User: The target is an HPt domain-containing protein from unclassified Bacteroidota, possibly just one domain of it.

Target sequence: MNSNKYKYINLSYLNEVADGNKDLIIELIEIFKSQIPEFNDLFNSYFASSNWYQIGLVAHKAKSSVAVIGMSKLADDLKILETLSKNSEKIDTYQAYIDNFNESTKHAVSELDDYISKI

Starting nanobody: QVQLQESGGGLVQAGGSLRLSCAGSGRDFSDALYAWFRQAPGKEREFVSSIRMKDGTTVYRDSVKGRFTIARDNAANAVYLQMNSLKPEDTAVYYCAAVERFDLQFYWGQGTQVTVSS

Here is the predicted structure of the unmutated complex.
Amino acid sequence: MNSNKYKYINLSYLNEVADGNKDLIIELIEIFKSQIPEFNDLFNSYFASSNWYQIGLVAHKAKSSVAVIGMSKLADDLKILETLSKNSEKIDTYQAYIDNFNESTKHAVSELDDYISKI
Amino acid sequence: QVQLQESGGGLVQAGGSLRLSCAGSGRDFSDALYAWFRQAPGKEREFVSSIRMKDGTTVYRDSVKGRFTIARDNAANAVYLQMNSLKPEDTAVYYCAAVERFDLQFYWGQGTQVTVSS
Repeated sequence: MNSNKYKYINLSYLNEVADGNKDLIIELIEIFKSQIPEFNDLFNSYFASSNWYQIGLVAHKAKSSVAVIGMSKLADDLKILETLSKNSEKIDTYQAYIDNFNESTKHAVSELDDYISKI
Repeated sequence: QVQLQESGGGLVQAGGSLRLSCAGSGRDFSDALYAWFRQAPGKEREFVSSIRMKDGTTVYRDSVKGRFTIARDNAANAVYLQMNSLKPEDTAVYYCAAVERFDLQFYWGQGTQVTVSS
């Protein structure tokens, strides 16, 4: 039975690989948090310059990272963005995917901060 | 294929020193976190130390602080664990692990035995 109390994140994978070591989990979370502005900057820059294929490459990397944090819904959304943008399809939807990434990761950061405060 | 190659394990008397090495290949780990874990017979695997390859930020478990030093060699895509003032309690198989920054996946070495005799 899944006892996860967070809406956006699931840290069961991180706890398993880190063997419950709090300092290592905090380091991994800080690495994830540091990625978010970099992904957002890349998404915005490539969208503004119409570099659709590059958006797909960014989406691919972001998908792997959010999956490790257990953000399965966002990982699915990023998979779709990756496929669409590598094929230059449905370009009018890309901004919505990028906005969703921004919004979902803001919520995830709040949950990650709560988790860190309690360990 | 991602590979982490550990070396430097062996038998040493209490109070002695060993230096473990871990070299990574098969992927670009230049912005990775490298970590050492250890597992003694009949015990759970435990974290020992980690280092960020990009900025050198280190983490140590409390029981090894001041005795162990983790260091990086970015050109060799490798890390080293200098283990001083070794105690019988440090006896374990030591595993190297690496986490690439952008995929956050753990990659594991095969382990190297460290044995500290009384």

Where is the site?

Advisor: It is mostly helical, with hydrophobic target residues such as Leu24, Leu28, Ile31, Phe39 and Val68 alongside polar ones such as Glu27, Gln35 and Ser64. Numbering is sequential along each chain, not by an antibody scheme. All structures and binding effects here come from computation, not measurement.

User: Call the best design so far the reference. In the first round, the binder's CDR3 residue Asp103 grazes target Ser64, Ser65 and Val68. Is Asp103Trp tolerated without loss of affinity?

Advisor: No, predicted affinity falls sharply, and no reliable pose emerges. The indole may be too bulky here.

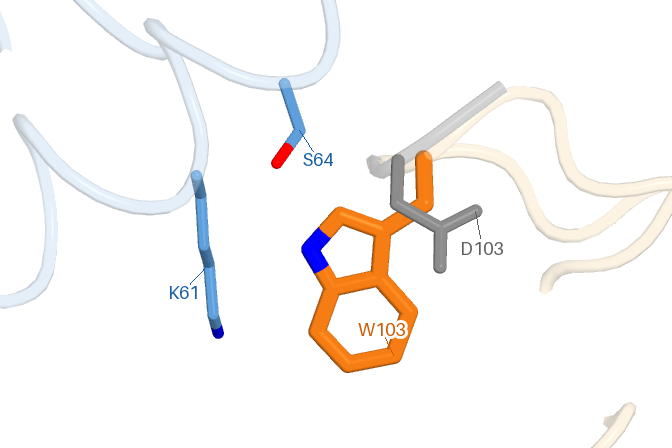
Asp103Trp near target Lys61 and Ser64, with the old side chain gray, the new one orange and target residues blue. In every panel, a dashed line is a polar contact in that particular model; some don't hold up in repeat predictions, and the text doesn't count them.

User: Leu33, in CDR1, rests on target Glu27 and Ile31. Is binding better after Leu33Arg/Asp103Ser, or not?

Advisor: Not. It's predicted to be far worse, with an uncertain pose. A charge beside Ile31 could be costly, but either substitution may be responsible.

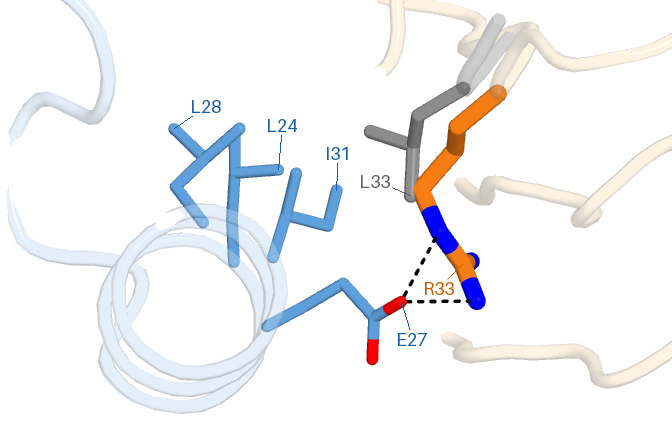
Leu33Arg with target Leu24, Glu27, Leu28 and Ile31.

User: Gln105, in CDR3, brushes target Tyr13 and Val68. How would binding shift with Gln105His?

Advisor: It would probably not shift. Histidine makes no lasting contact, and glutamine apparently contributed little. The reference stands.

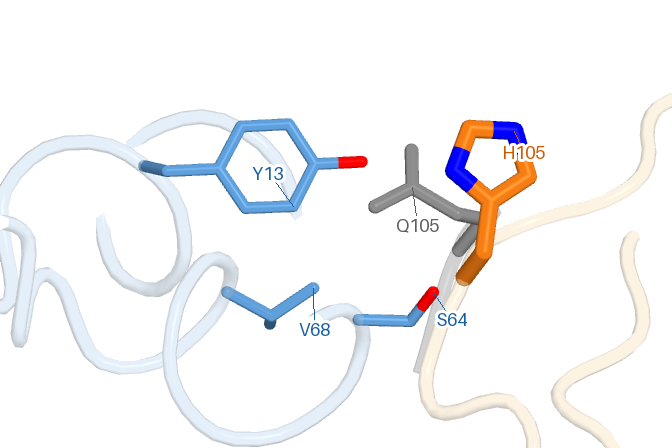
Gln105His with target Tyr13, Ser64 and Val68.

User: Any binding penalty from Asp103Tyr, at the position skimming the target's serines?

Advisor: Yes, a predicted penalty, and no dependable pose. As with tryptophan, a large ring seems a poor fit.

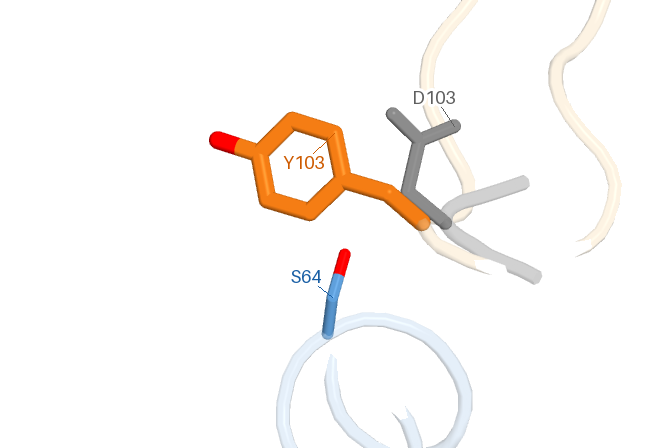
Asp103Tyr overlaid on the reference pose, beside target Ser64.

User: Sort Leu33Phe, replacing the leucine on target Glu27 and Ile31, into stronger binder, weaker binder or no change.

Advisor: Weaker binder, in the model, with its placement unresolved. Phenylalanine is still hydrophobic, so shape or size is the likelier problem.

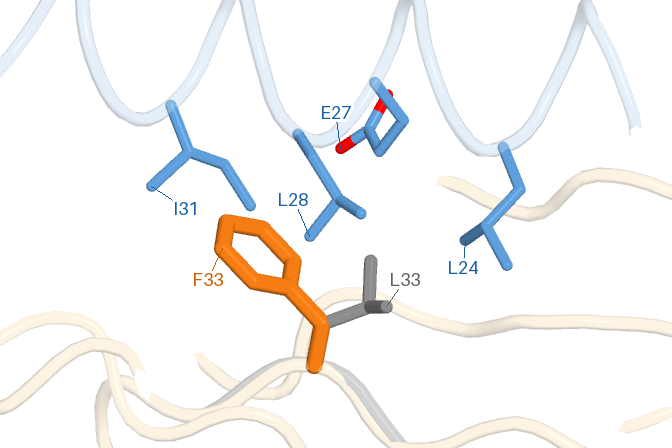
Leu33Phe overlaid on the reference pose, with target Leu24, Glu27, Leu28 and Ile31.

User: Back to the glutamine near target Tyr13 and Val68. Does Gln105Asn improve on the reference?

Advisor: Yes, predicted binding improves, making this the reference. Asn105 and the binder's Asp103 both hydrogen-bond to target Ser64, suggesting the shorter amide sits better. Binder Leu33 also reaches target Leu24, though binder Arg101 loses a hydrogen bond to target Ser34.

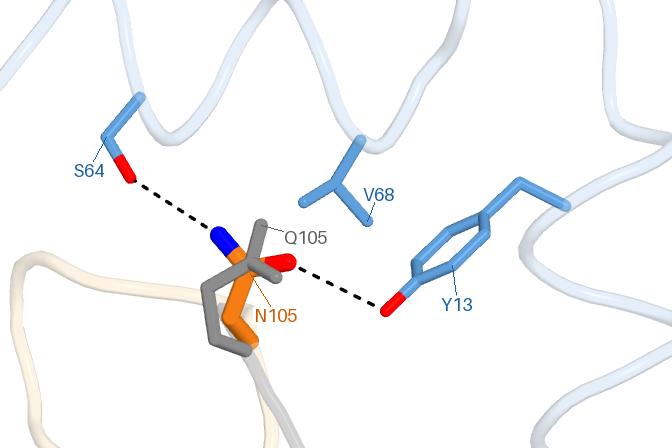
Gln105Asn with target Tyr13, Ser64 and Val68.

User: Val99, in CDR3, now only just meets target Leu28. Is Val99Ile tolerated?

Advisor: No, much of the predicted affinity is lost. Isoleucine still only grazes Leu28, while the new contacts of binder Leu33 and Asp103 vanish. Perhaps valine's exact size helps set the loop's shape.

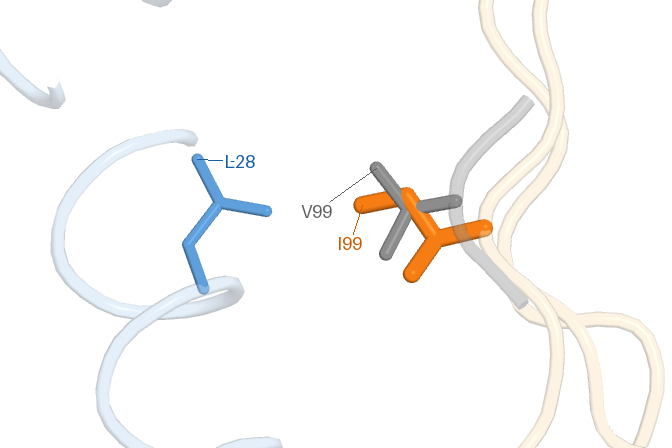
Val99Ile beside target Leu28.

User: Thr57, in CDR2, lightly touches target Glu27. Is binding better after Thr57Arg?

Advisor: Not better; about unchanged in the prediction, so threonine stays. Arginine lies against Glu27 and forms a salt bridge, possibly adding little because binder Arg52 already pairs with it.

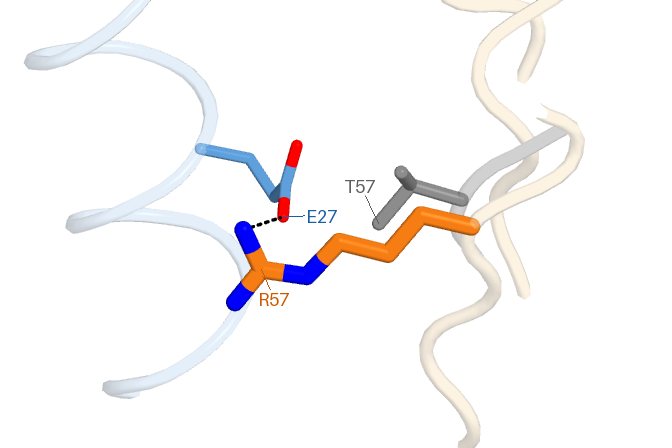
Thr57Arg beside target Glu27.

User: Besides that bridge, Arg52 leans on target Ile31, while Asn105 bonds to target Ser64. How would binding shift with Arg52Pro/Asn105Tyr?

Advisor: It would likely weaken greatly. No trustworthy pose results. Both polar anchors are replaced, and proline may distort CDR2, but the effects can't be separated.

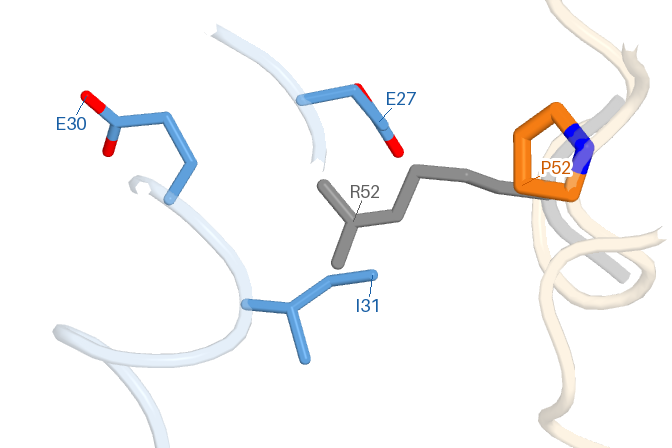
Arg52Pro with target Glu27, Glu30 and Ile31.

User: Phe102, in CDR3, sits against target Glu38, Phe39 and Lys61. Any penalty from Arg52Leu/Phe102Leu, which also replaces Glu27's partner?

Advisor: Yes, the model shows a penalty. Leu52 scarcely reaches Glu27 or Ile31, and Leu102 rests on target Gln35. The lost salt bridge is a plausible cause, though this pair can't establish it.

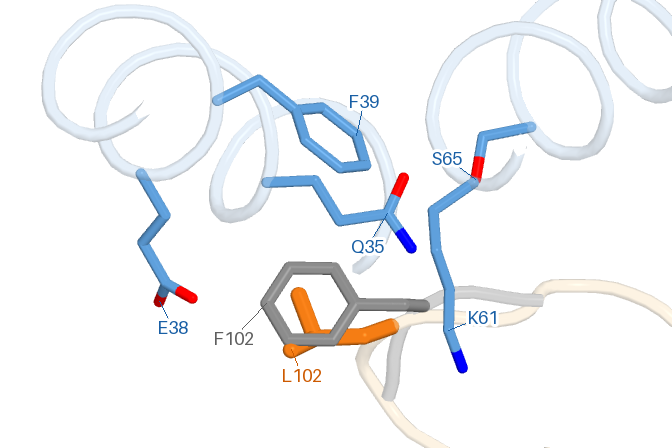
Phe102Leu with target Gln35, Glu38, Phe39, Lys61 and Ser65.

User: Asp31, in CDR1, has no stable contact. Arg101 bridges to target Glu38, and its backbone bonds to target Gln35. Which bin for Asp31Ile/Arg101Lys: stronger, weaker or unchanged?

Advisor: Stronger, as predicted, and both substitutions enter the reference. Lysine keeps both interactions, the binder's Ile31 has no stable contact either, and binder Ala32 now meets the target's Ile31. CDR1 may settle closer, but neither substitution can be credited alone.

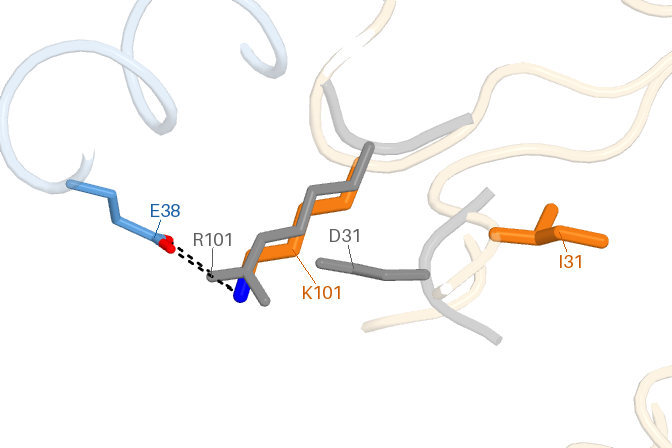
Arg101Lys and Asp31Ile, with target Glu38.

User: With Ala32 on target Ile31, does Ala32Tyr improve on the reference?

Advisor: No, computed binding declines steeply. Tyrosine still touches Ile31, but binder Leu33 leaves target Leu24, and binder Phe47 loses its backbone hydrogen bond to target Asp19. The ring probably nudges the nanobody out of position.

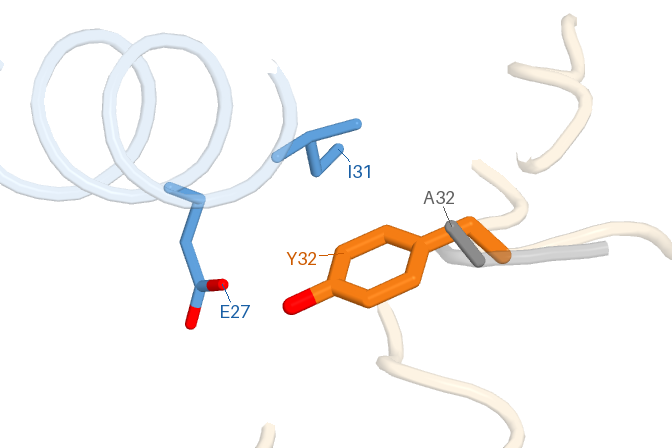
Ala32Tyr with target Glu27 and Ile31.

User: Asp103 bonds to target Ser64, and Leu104 nestles among target Ile31, Phe32, Val68 and Ile69. Is Asp103Asn/Leu104Val tolerated?

Advisor: No, predicted affinity drops. Asn103 loses the hydrogen bond, and Val104 keeps Phe32 and Val68 but not the isoleucines. Valine may underfill the pocket, although either loss could matter.

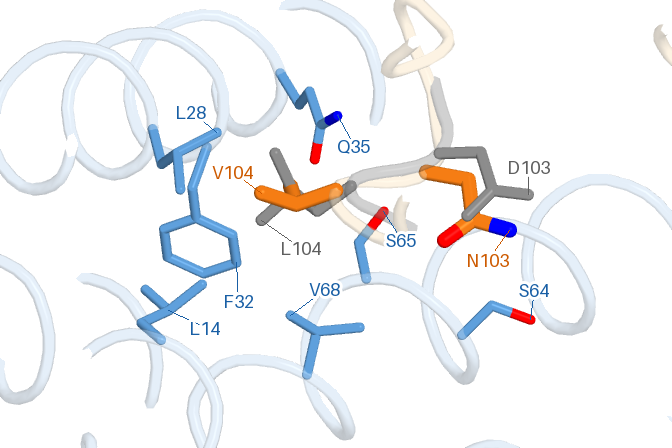
Leu104Val and Asp103Asn, with target residues including Phe32, Ser64 and Val68.

User: Val99 skims target Leu28 and Ile31. Phe102 now lies on target Glu38 and Phe39, its backbone bonded to target Ser65. Is binding better after Val99Gly/Phe102Leu?

Advisor: Not. It's modelled as worse. Gly99 makes no steady contact, Leu102 meets target Gln35 and Phe39, and binder Leu104 gains a backbone bond to Ser65. Glycine may loosen the loop.

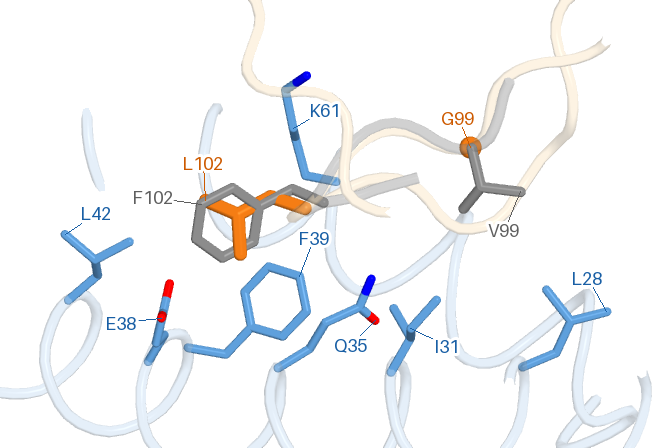
Phe102Leu and Val99Gly, with target residues including Leu28, Gln35 and Phe39.

User: How would binding shift with Phe102Leu alone, replacing that ring on Glu38 and Phe39?

Advisor: It would probably strengthen greatly, and this becomes the reference. Leu102 fits against target Gln35, Glu38 and Phe39. Binder Leu104 bonds through its backbone to target Ser65 and binder Phe47 presses on target Asp19, though binder Lys101 loses its salt bridge. The smaller side chain seems to seat CDR3 better. This implicates Val99Gly in the previous round and, less directly, Arg52Leu earlier.

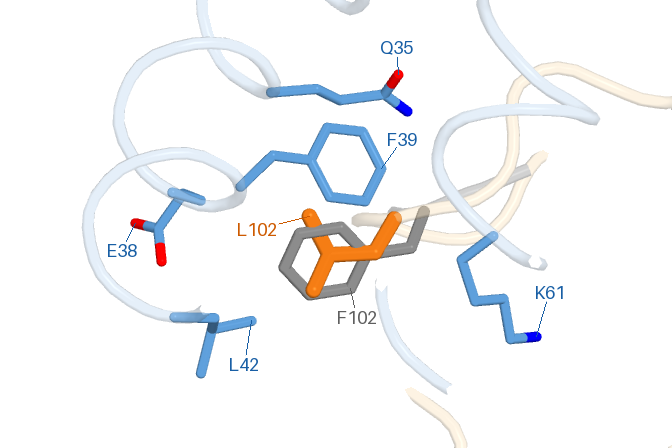
Phe102Leu with target Gln35, Glu38, Phe39, Leu42 and Lys61.

User: Phe106, in CDR3, covers target Val17 and Leu28. Any penalty from Leu102Val/Phe106Tyr, which also changes the leucine on Phe39?

Advisor: Yes, a heavy predicted penalty, with no convincing pose. Valine may be too short, or tyrosine's hydroxyl unwelcome on a hydrophobic patch.

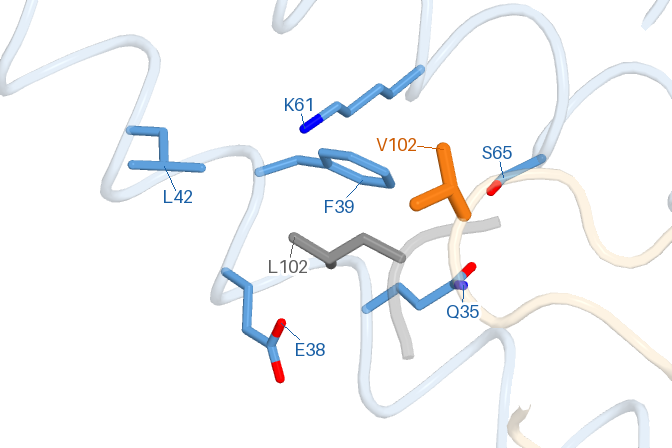
Leu102Val with target residues including Gln35, Glu38 and Phe39.

User: Leu33 lies on target Leu24 and Ile31, and Phe106 on Val17 and Leu28. Is Leu33Tyr/Phe106Glu stronger, weaker or unchanged?

Advisor: Much weaker by prediction, and the pose is doubtful. Tyrosine may crowd position 33, as phenylalanine seemed to, and glutamate would put charge against hydrophobic residues. Their shares are unknown.

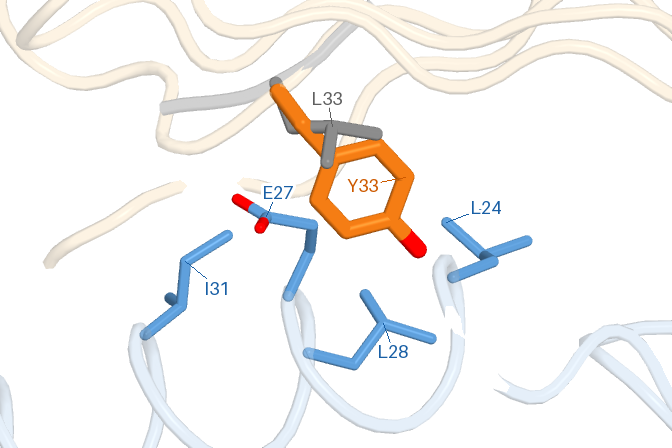
Leu33Tyr overlaid on the reference pose, with target Leu24, Glu27, Leu28 and Ile31.

User: Which design is best overall?

Advisor: The one carrying Asp31Ile/Arg101Lys/Phe102Leu/Gln105Asn. It is predicted to bind far better than the start, with a confidently modelled interface.

Final sequence: QVQLQESGGGLVQAGGSLRLSCAGSGRDFSIALYAWFRQAPGKEREFVSSIRMKDGTTVYRDSVKGRFTIARDNAANAVYLQMNSLKPEDTAVYYCAAVEKLDLNFYWGQGTQVTVSS

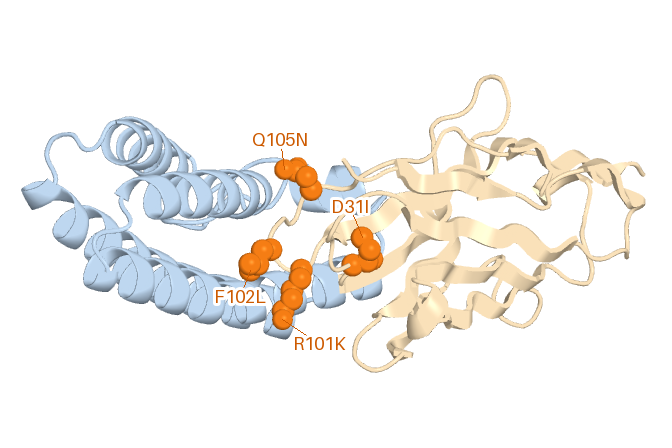
The final complex, target pale blue and binder pale orange, with side chains that differ from the start as orange spheres.

User: What does this target want from a binder?

Advisor: The predictions favor closely fitted hydrophobic side chains: binder Leu102 on target Phe39, Leu104 in the pocket around target Phe32 and Val68, Phe106 on target Val17 and Leu28, and Leu33 on target Leu24 and Ile31. Framework Phe47 covers the region near target Asp19 and Leu24. Around these, they favor short polar side chains, Asp103 and Asn105, for target Ser64, and positively charged Arg52 for target Glu27. Support for positions 52, 104 and 106 is less direct, since they change only in pairs.

They argue against aromatic rings at binder positions 32, 33 and 103, and against enlarging or removing the side chain of Val99. An extra salt bridge need not help; the modelled fit of the loops appears to matter more.